# A minibinder against methyltransferase G, side chain by side chain

Our starting design was a helical minibinder of 63 residues, seated against a mostly helical surface of ribosomal RNA small subunit methyltransferase G from a Planctomycetota bacterium.

Here is the target: MPIYGAPHERGYIPSVKPANLSLLKEGLATLELSPEKSAFERLVGYHDFLLEYNQHVNLTGFRDEQESVIKNLLNALAPWRFVDASRATADVGTGGGMPGLPLAIMLGMERMSLVESKQKKCDFLRAACEKFAPTVEVLHEDVNMITRSFGQIISIAYGTLAKLLQATTHMRAPGTRVLAWKGRLQSVESEIAECRKPQRRWKVEPFEVPGLDAERHLCILQV

And here is the starting binder: GLDKLIARIRAFLSADPEFKDIDFDRIERLAREMRRQGKSNAEIFIGAFRYARRQARAIAAAQ

Predicted starting complex, target first:
């Protein structure tokens, strides 16, 4: 099925192999995520750009195209139902834009801020946002130095839950939601036990990533 | 080498209709000048990409 937009638009021609484009489409269908046609094209364009740039700067360890579709894109999008698209959101330690860019593109989020301290990663993020996600802001800063409050904070692989909370102290206000992408339940439980304020109750939600045979959990804390 | 990087940049940009009318000779000259200044492959790729977008926008605005 063609995924091109309005008649005056000439669709982007993906570099991704047909089998991996199908894998992405099937994964999105499994997640019941039905984006606007232009959003799907922008996601694919961003992903092509990510993999091309990754050959020059290590933005992600998932260098294989199929592996990246699953472990970068589908992993970022799998728990999308838990993300409140209406909230001003910061993606802490976004790296190559995960999970923030896929979510912003696919959910139409207009107030996403990508936080990254490394210059070479920010160079990529700015170029990618300018073309594929123009409403997304890039904050080239150390997380600890951000004093602006957000309604929602998201993160993949920013260390432990305790480290994430400590680093984002000045980004939170009453009602802020913190969402962390994590793996195995046993590891999650250990990380929660290390949090010094146990009266804050983490909600732990399992989620499935299409094509991935591994445990994934979303850890959610309302401040 | 640089010639291989420039070929990759051309292939990547050519896949996108936004860049159908850009003057790639300018992109190549930019890439070579950046290399003479000691820029890395990553810096050259980003510079070329942004320059291509500026070119495409200027062409669109003139129409």
């Amino acid at each position: 099925m063609p995924i091109y937009g309005a008649p005056h638009e000439r669709g982007y021609i993906p570099s991704v192999k047909p089998a991996n484009l199908s894998l992405l489409k099937e994964g999105l269908a499994t997640l019941e995520l039905s984006p606007e046609k232009s959003a799907f094209e922008r996601l694919v364009g961003y992903h092509d750009f990510l993999l091309e740039y990754n050959q020059h700067v290590n933005l992600t360890g998932f260098r294989d195209e199929q592996e990246s579709v699953i472990k970068n894109l589908l992993n970022a999008l799998a728990p999308w139902r838990f993300v409140d698209a209406s909230r001003a959101t910061a993606d802490v330690g976004t790296g190559g834009g995960m999970p923030g860019l896929p979510l912003a593109i696919m959910l139409g989020m207009e107030r996403m801020s990508l936080v990254e301290s490394k210059q070479k990663k920010c160079d990529f993020l700015r170029a990618a946002c300018e073309k594929f996600a123009p409403t997304v802001e890039v904050l080239h800063e150390d997380v600890n130095m951000i004093t602006r409050s957000f309604g929602q904070i998201i993160s993949i692989a920013y260390g432990t839950l305790a480290k994430l909370l400590q680093a984002t102290t000045h980004m939170r206000a009453p009602g802020t939601r913190v969402l962390a992408w994590k793996g195995r339940l046993q590891s999650v439980e250990s990380e929660i036990a290390e949090c010094r304020k146990p009266q804050r109750r983490w909600k732990v939600e399992p989620f499935e990533v299409p094509g991935l045979d591994a445990e994934r959990h979303l850890c959610i804390l309302q401040v | 080498g640089l010639d291989k990087l420039i070929a990759r940049i051309r292939a990547f940009l050519s896949a996108d209709p936004e860049f159908k009318d850009i003057d790639f000779d300018r992109i190549e000259r930019l890439a070579r000048e950046m290399r003479r200044q000691g820029k890395s492959n990553a810096e050259i790729f980003i510079g070329a990409f942004r320059y291509a977008r500026r070119q495409a926008r200027a062409i669109a605005a003139a129409q």

Helix 3 of the binder laid Phe45, Ile46 and Phe49 across a patch that included the target's Phe49, Tyr53 and Ala127. Helix 1 brought Arg8 and Phe12 up to target Glu52, while Asp16 and Glu18, in the loop that followed, paired with target Lys131. Every structure and binding change I describe came from computation, with nothing measured at the bench. Each variant was compared with the best design up to that point, which I call the parent sequence.

## The acidic loop and the aromatic patch

Let us begin with p.Asp16Asn. The binder's aspartate rested on target Tyr12 and formed a salt bridge with target Lys131. Following this mutation, the complex showed greatly impaired predicted binding, and the binder could no longer be placed reliably. Asparagine is nearly the same shape but neutral, so the lost charge was the likely cause.

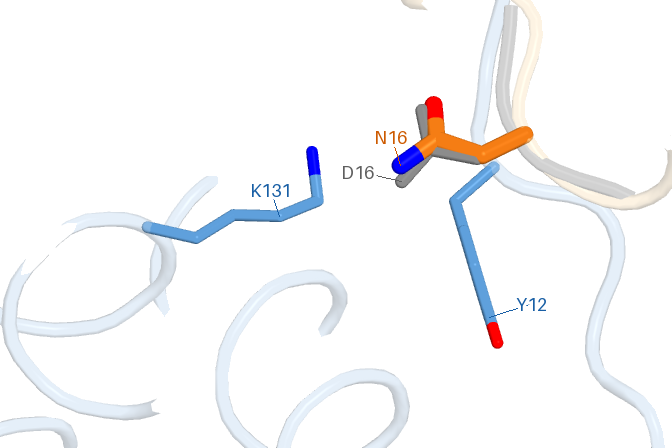
Here p.Asp16Asn is overlaid on the parent pose, with the old side chain gray, the new one orange, and target Tyr12 and Lys131 blue. The close-ups each come from a single predicted structure, whose polar contacts are dashed; a bond that most other predictions lack is treated as absent in the text.

In helix 3, p.Phe45Tyr added a hydroxyl to a ring that lay against target Phe49 and Glu52. The effect on computed binding was strongly negative. No dependable pose emerged, but the site may have offered the hydroxyl neither room nor a hydrogen-bond partner.

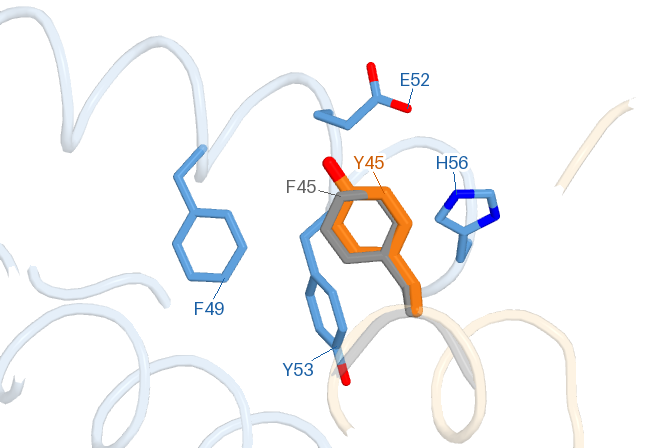
This overlay sets p.Phe45Tyr among target Phe49, Glu52, Tyr53 and His56.

Back in the loop, p.Asp16Phe put an aromatic ring where the aspartate had met target Tyr12 and Lys131. It weakened predicted binding severely, leaving the binder's position uncertain. A larger hydrophobic surface apparently could not replace the salt bridge.

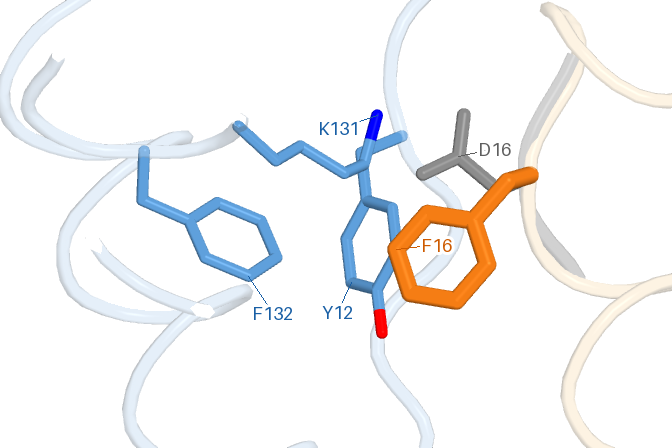
On the parent pose, p.Asp16Phe appears with target Tyr12, Lys131 and Phe132.

## Along helix 1

The mutation p.Arg8His replaced an arginine that made a salt bridge to target Glu52 and a hydrogen bond to target Gln55. After this change, the modelled complex showed impaired binding. The histidine only grazed those residues, probably because it is shorter and mostly uncharged.

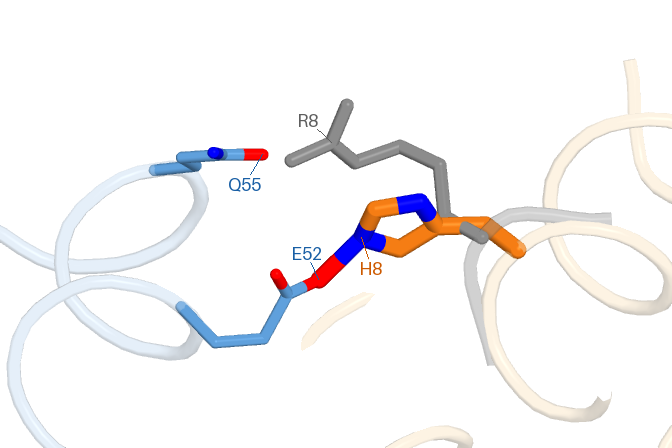
Here p.Arg8His is seen beside target Glu52 and Gln55.

Further along, p.Ala15Val enlarged an alanine in light contact with target Tyr12 and Ile13. Its effect on predicted binding was essentially neutral, and the parent sequence stayed as it was. Valine found no lasting partner on the target, so its extra bulk presumably had little to contribute.

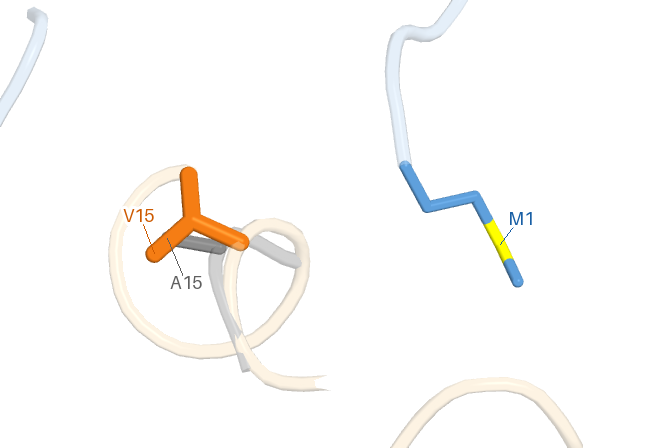
For p.Ala15Val, the parent binder is laid onto the variant's pose, with target Met1 drawn.

## Helix 3 and the neighbouring loop

Next, p.Ala42Gly removed the methyl group with which this helix 3 residue leaned on target Tyr53. The mutation improved predicted binding and was carried forward. Glycine merely brushed target Tyr53, His56 and Val57, but binder Phe45 now reached target Tyr53, and binder Ile46 reached target Ala127. Glycine usually costs a helix some stability; here, I suspect, the smaller residue let its neighbours settle closer.

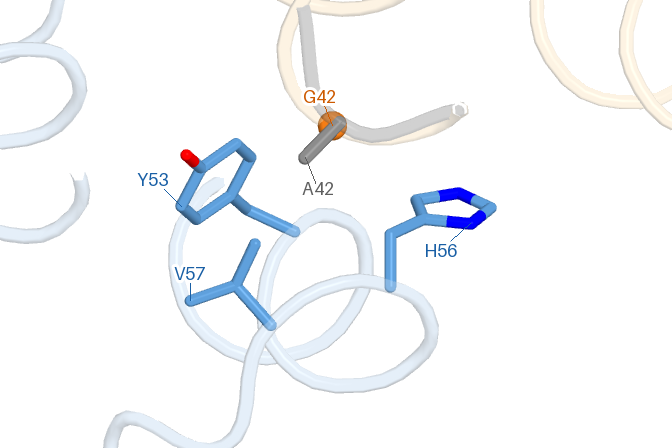
This view shows p.Ala42Gly with target Tyr53, His56 and Val57.

On that new parent sequence, p.Glu18Gln neutralized the loop glutamate that paired with target Lys131. Following the mutation, computed binding was far poorer, with no trustworthy placement of the binder. As at position 16, an amide seemed unable to stand in for an acid.

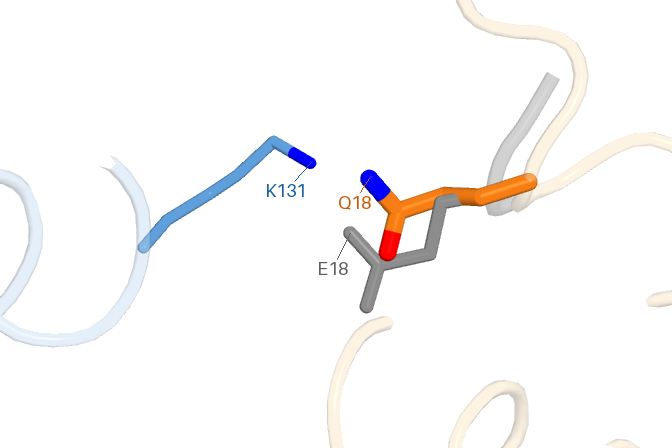
Here p.Glu18Gln is superimposed on the parent pose beside target Lys131.

With p.Ile46Phe, a ring replaced the branched side chain nestled among target Phe49, Tyr53 and Ala127. The predicted effect on binding was sharply negative. The pose was unresolved, so I can only infer that the rigid ring was too bulky for that space.

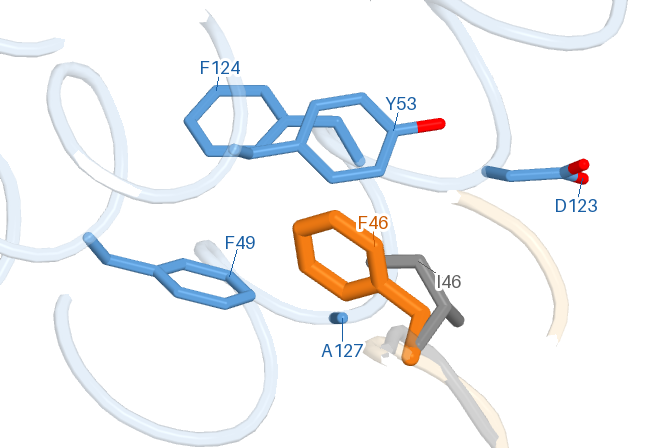
The overlay of p.Ile46Phe includes target Phe49, Tyr53, Asp123, Phe124 and Ala127.

Next door, p.Phe45Lys changed a residue that by now touched target Phe49, Glu52, Tyr53 and His56. It greatly weakened modelled binding and gave no reliable arrangement of the chains. Lysine might in principle have paired with target Glu52, but losing the ring and bringing a charge into an aromatic patch probably cost much more.

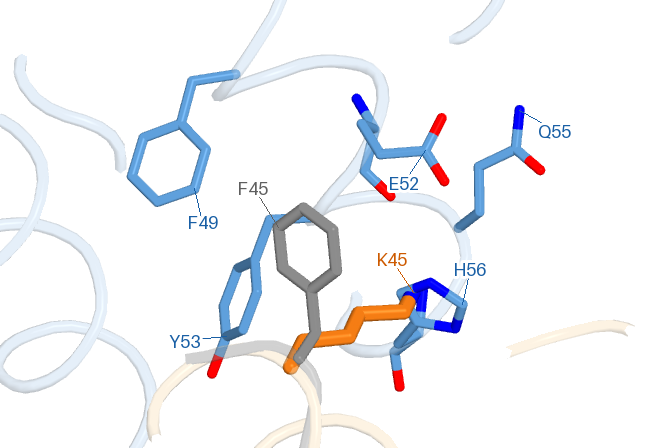
On the parent pose, p.Phe45Lys is shown with target Phe49, Glu52, Tyr53 and His56.

## The rings around target Phe49 and Glu52

In helix 1, p.Phe12Val shortened a side chain that sat against target Asp48, Phe49 and Glu52. With this mutation, the complex showed much weaker predicted binding, and its geometry was uncertain. Valine likely fell short of the surface that the ring had covered, and it is also less at home in a helix.

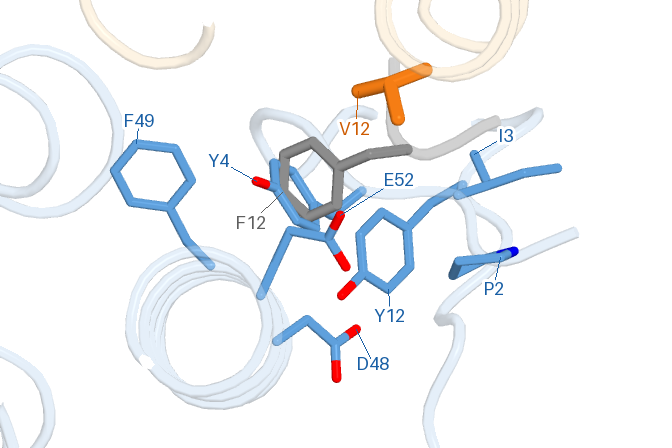
Here p.Phe12Val appears with target residues including Tyr12, Asp48, Phe49 and Glu52.

At the same position, p.Phe12Tyr added a hydroxyl to the ring facing target Asp48, Phe49 and Glu52. The effect on computed binding was positive, and this variant became the parent sequence. The binder's new tyrosine kept target Phe49 and Glu52 but no longer rested on Asp48. Elsewhere, binder Glu43 met target Lys120, and binder Ile46 met target Asp123. Meanwhile, binder Ala15 lost a backbone hydrogen bond to target Ile13, and binder Pro17 left target Gly11. A small shift of the whole binder may have helped, though the contacts revealed no direct role for the hydroxyl.

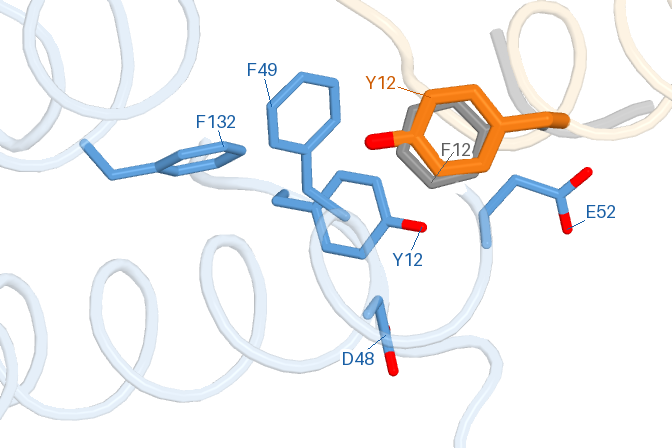
This close-up shows binder p.Phe12Tyr with the target's Tyr12, Asp48, Phe49, Glu52 and Phe132.

Across on helix 3, p.Phe45Asn put a small amide in place of the ring contacting target Phe49, Glu52, Tyr53 and His56. It weakened predicted binding drastically, and no convincing pose remained. Taken with tyrosine and lysine, this suggested a preference for a large, wholly nonpolar side chain.

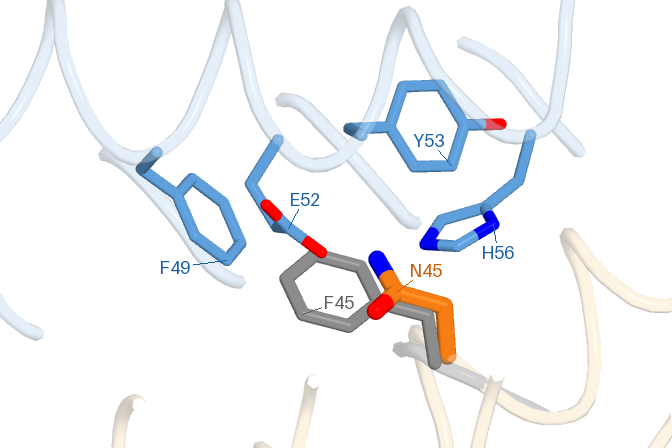
Here p.Phe45Asn is overlaid among target Phe49, Glu52, Tyr53 and His56.

## Around target Glu130 and Lys131

Now consider p.Arg53Pro in helix 3. The arginine hydrogen-bonded to the backbone of target Glu130 and lay against target Lys131, bringing like charges together. Following the mutation, modelled binding was heavily impaired. Proline held no stable contact with the target. Among other shifts, binder Phe49 gained target Phe132, while binder Glu43 and Ile46 lost target Lys120 and Phe124, respectively. Proline lacks the backbone hydrogen a helix needs, and probably distorted this one.

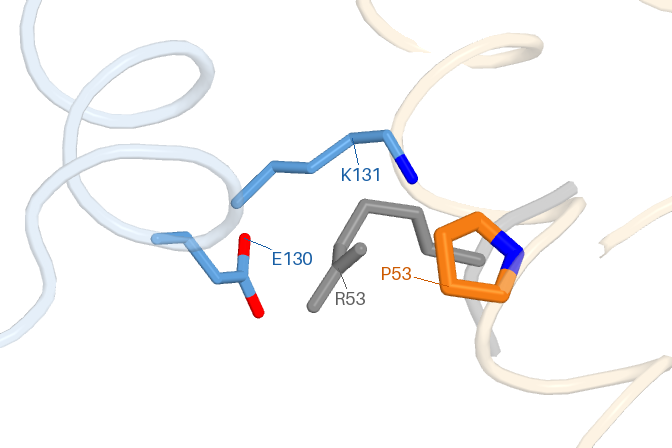
This view shows p.Arg53Pro with target Glu130 and Lys131.

The variant p.Arg53Leu exchanged that same arginine, beside target Glu130 and Lys131, for a hydrophobic residue. Its predicted effect on binding was positive, and it was kept in the parent sequence. Leucine lay against both target residues, and binder Arg54 formed a salt bridge with target Glu130. Binder Phe19 also settled on target Lys131, and binder Arg8 on target Glu52. Leucine plausibly relieved the charge repulsion while, unlike proline, preserving the helix and its packing.

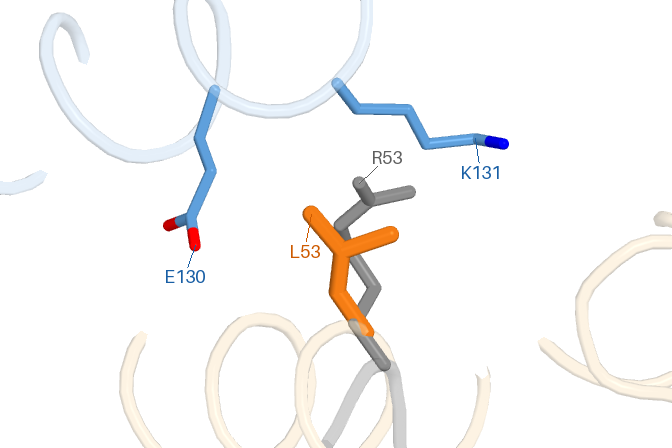
Here p.Arg53Leu is drawn beside target Glu130 and Lys131.

In the loop, p.Asp16Tyr replaced the aspartate that touched target Tyr12 and bridged to target Lys131. The mutation weakened computed binding and was not retained. Tyrosine lay on target Lys131 and Phe132, and binder Arg57 gained a salt bridge to target Glu130, but binder Phe19 lost its hold on target Lys131. The new contacts apparently did not repay the missing negative charge.

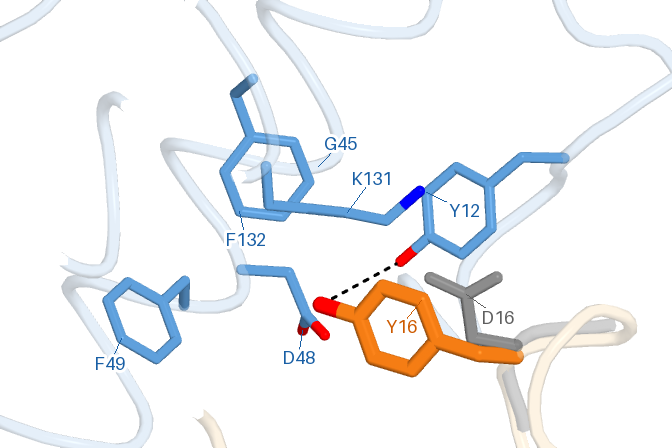
This close-up shows p.Asp16Tyr with target residues including Tyr12, Phe49, Lys131 and Phe132.

## What this surface asks of a binder

The best design combined p.Ala42Gly, p.Phe12Tyr and p.Arg53Leu. Its predicted binding was far better than that of the start, and its interface was modelled with confidence.

Here is its sequence: GLDKLIARIRAYLSADPEFKDIDFDRIERLAREMRRQGKSNGEIFIGAFRYALRQARAIAAAQ

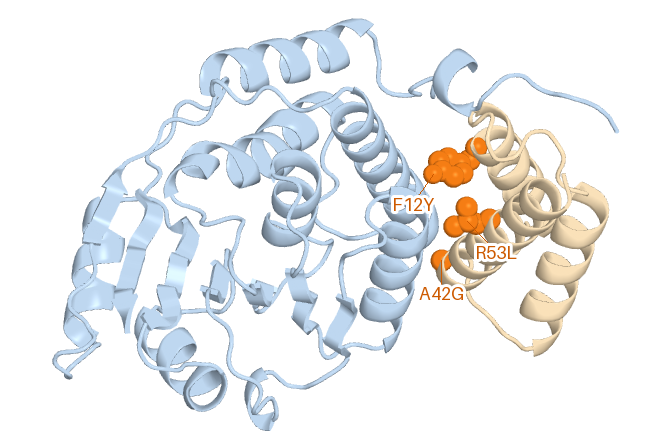
The whole complex is shown with the target pale blue, the binder pale orange, and side chains that differ from the start as orange spheres.

So what should you take away? At the centre, the predictions favored closely fitted nonpolar side chains, binder Phe45 and Ile46, against target Phe49 and Tyr53, with glycine preferred to alanine at binder position 42. On helix 1, they favored a ring at position 12, tyrosine over phenylalanine, and the long, positive Arg8 opposite target Glu52. Around target Lys131, they favored acids at binder positions 16 and 18 and a neutral, helix-friendly leucine at 53.

They argued against neutralizing either loop acid, adding polarity at binder position 45, putting a ring at 46, shortening the side chains at 8 or 12, and placing proline at 53.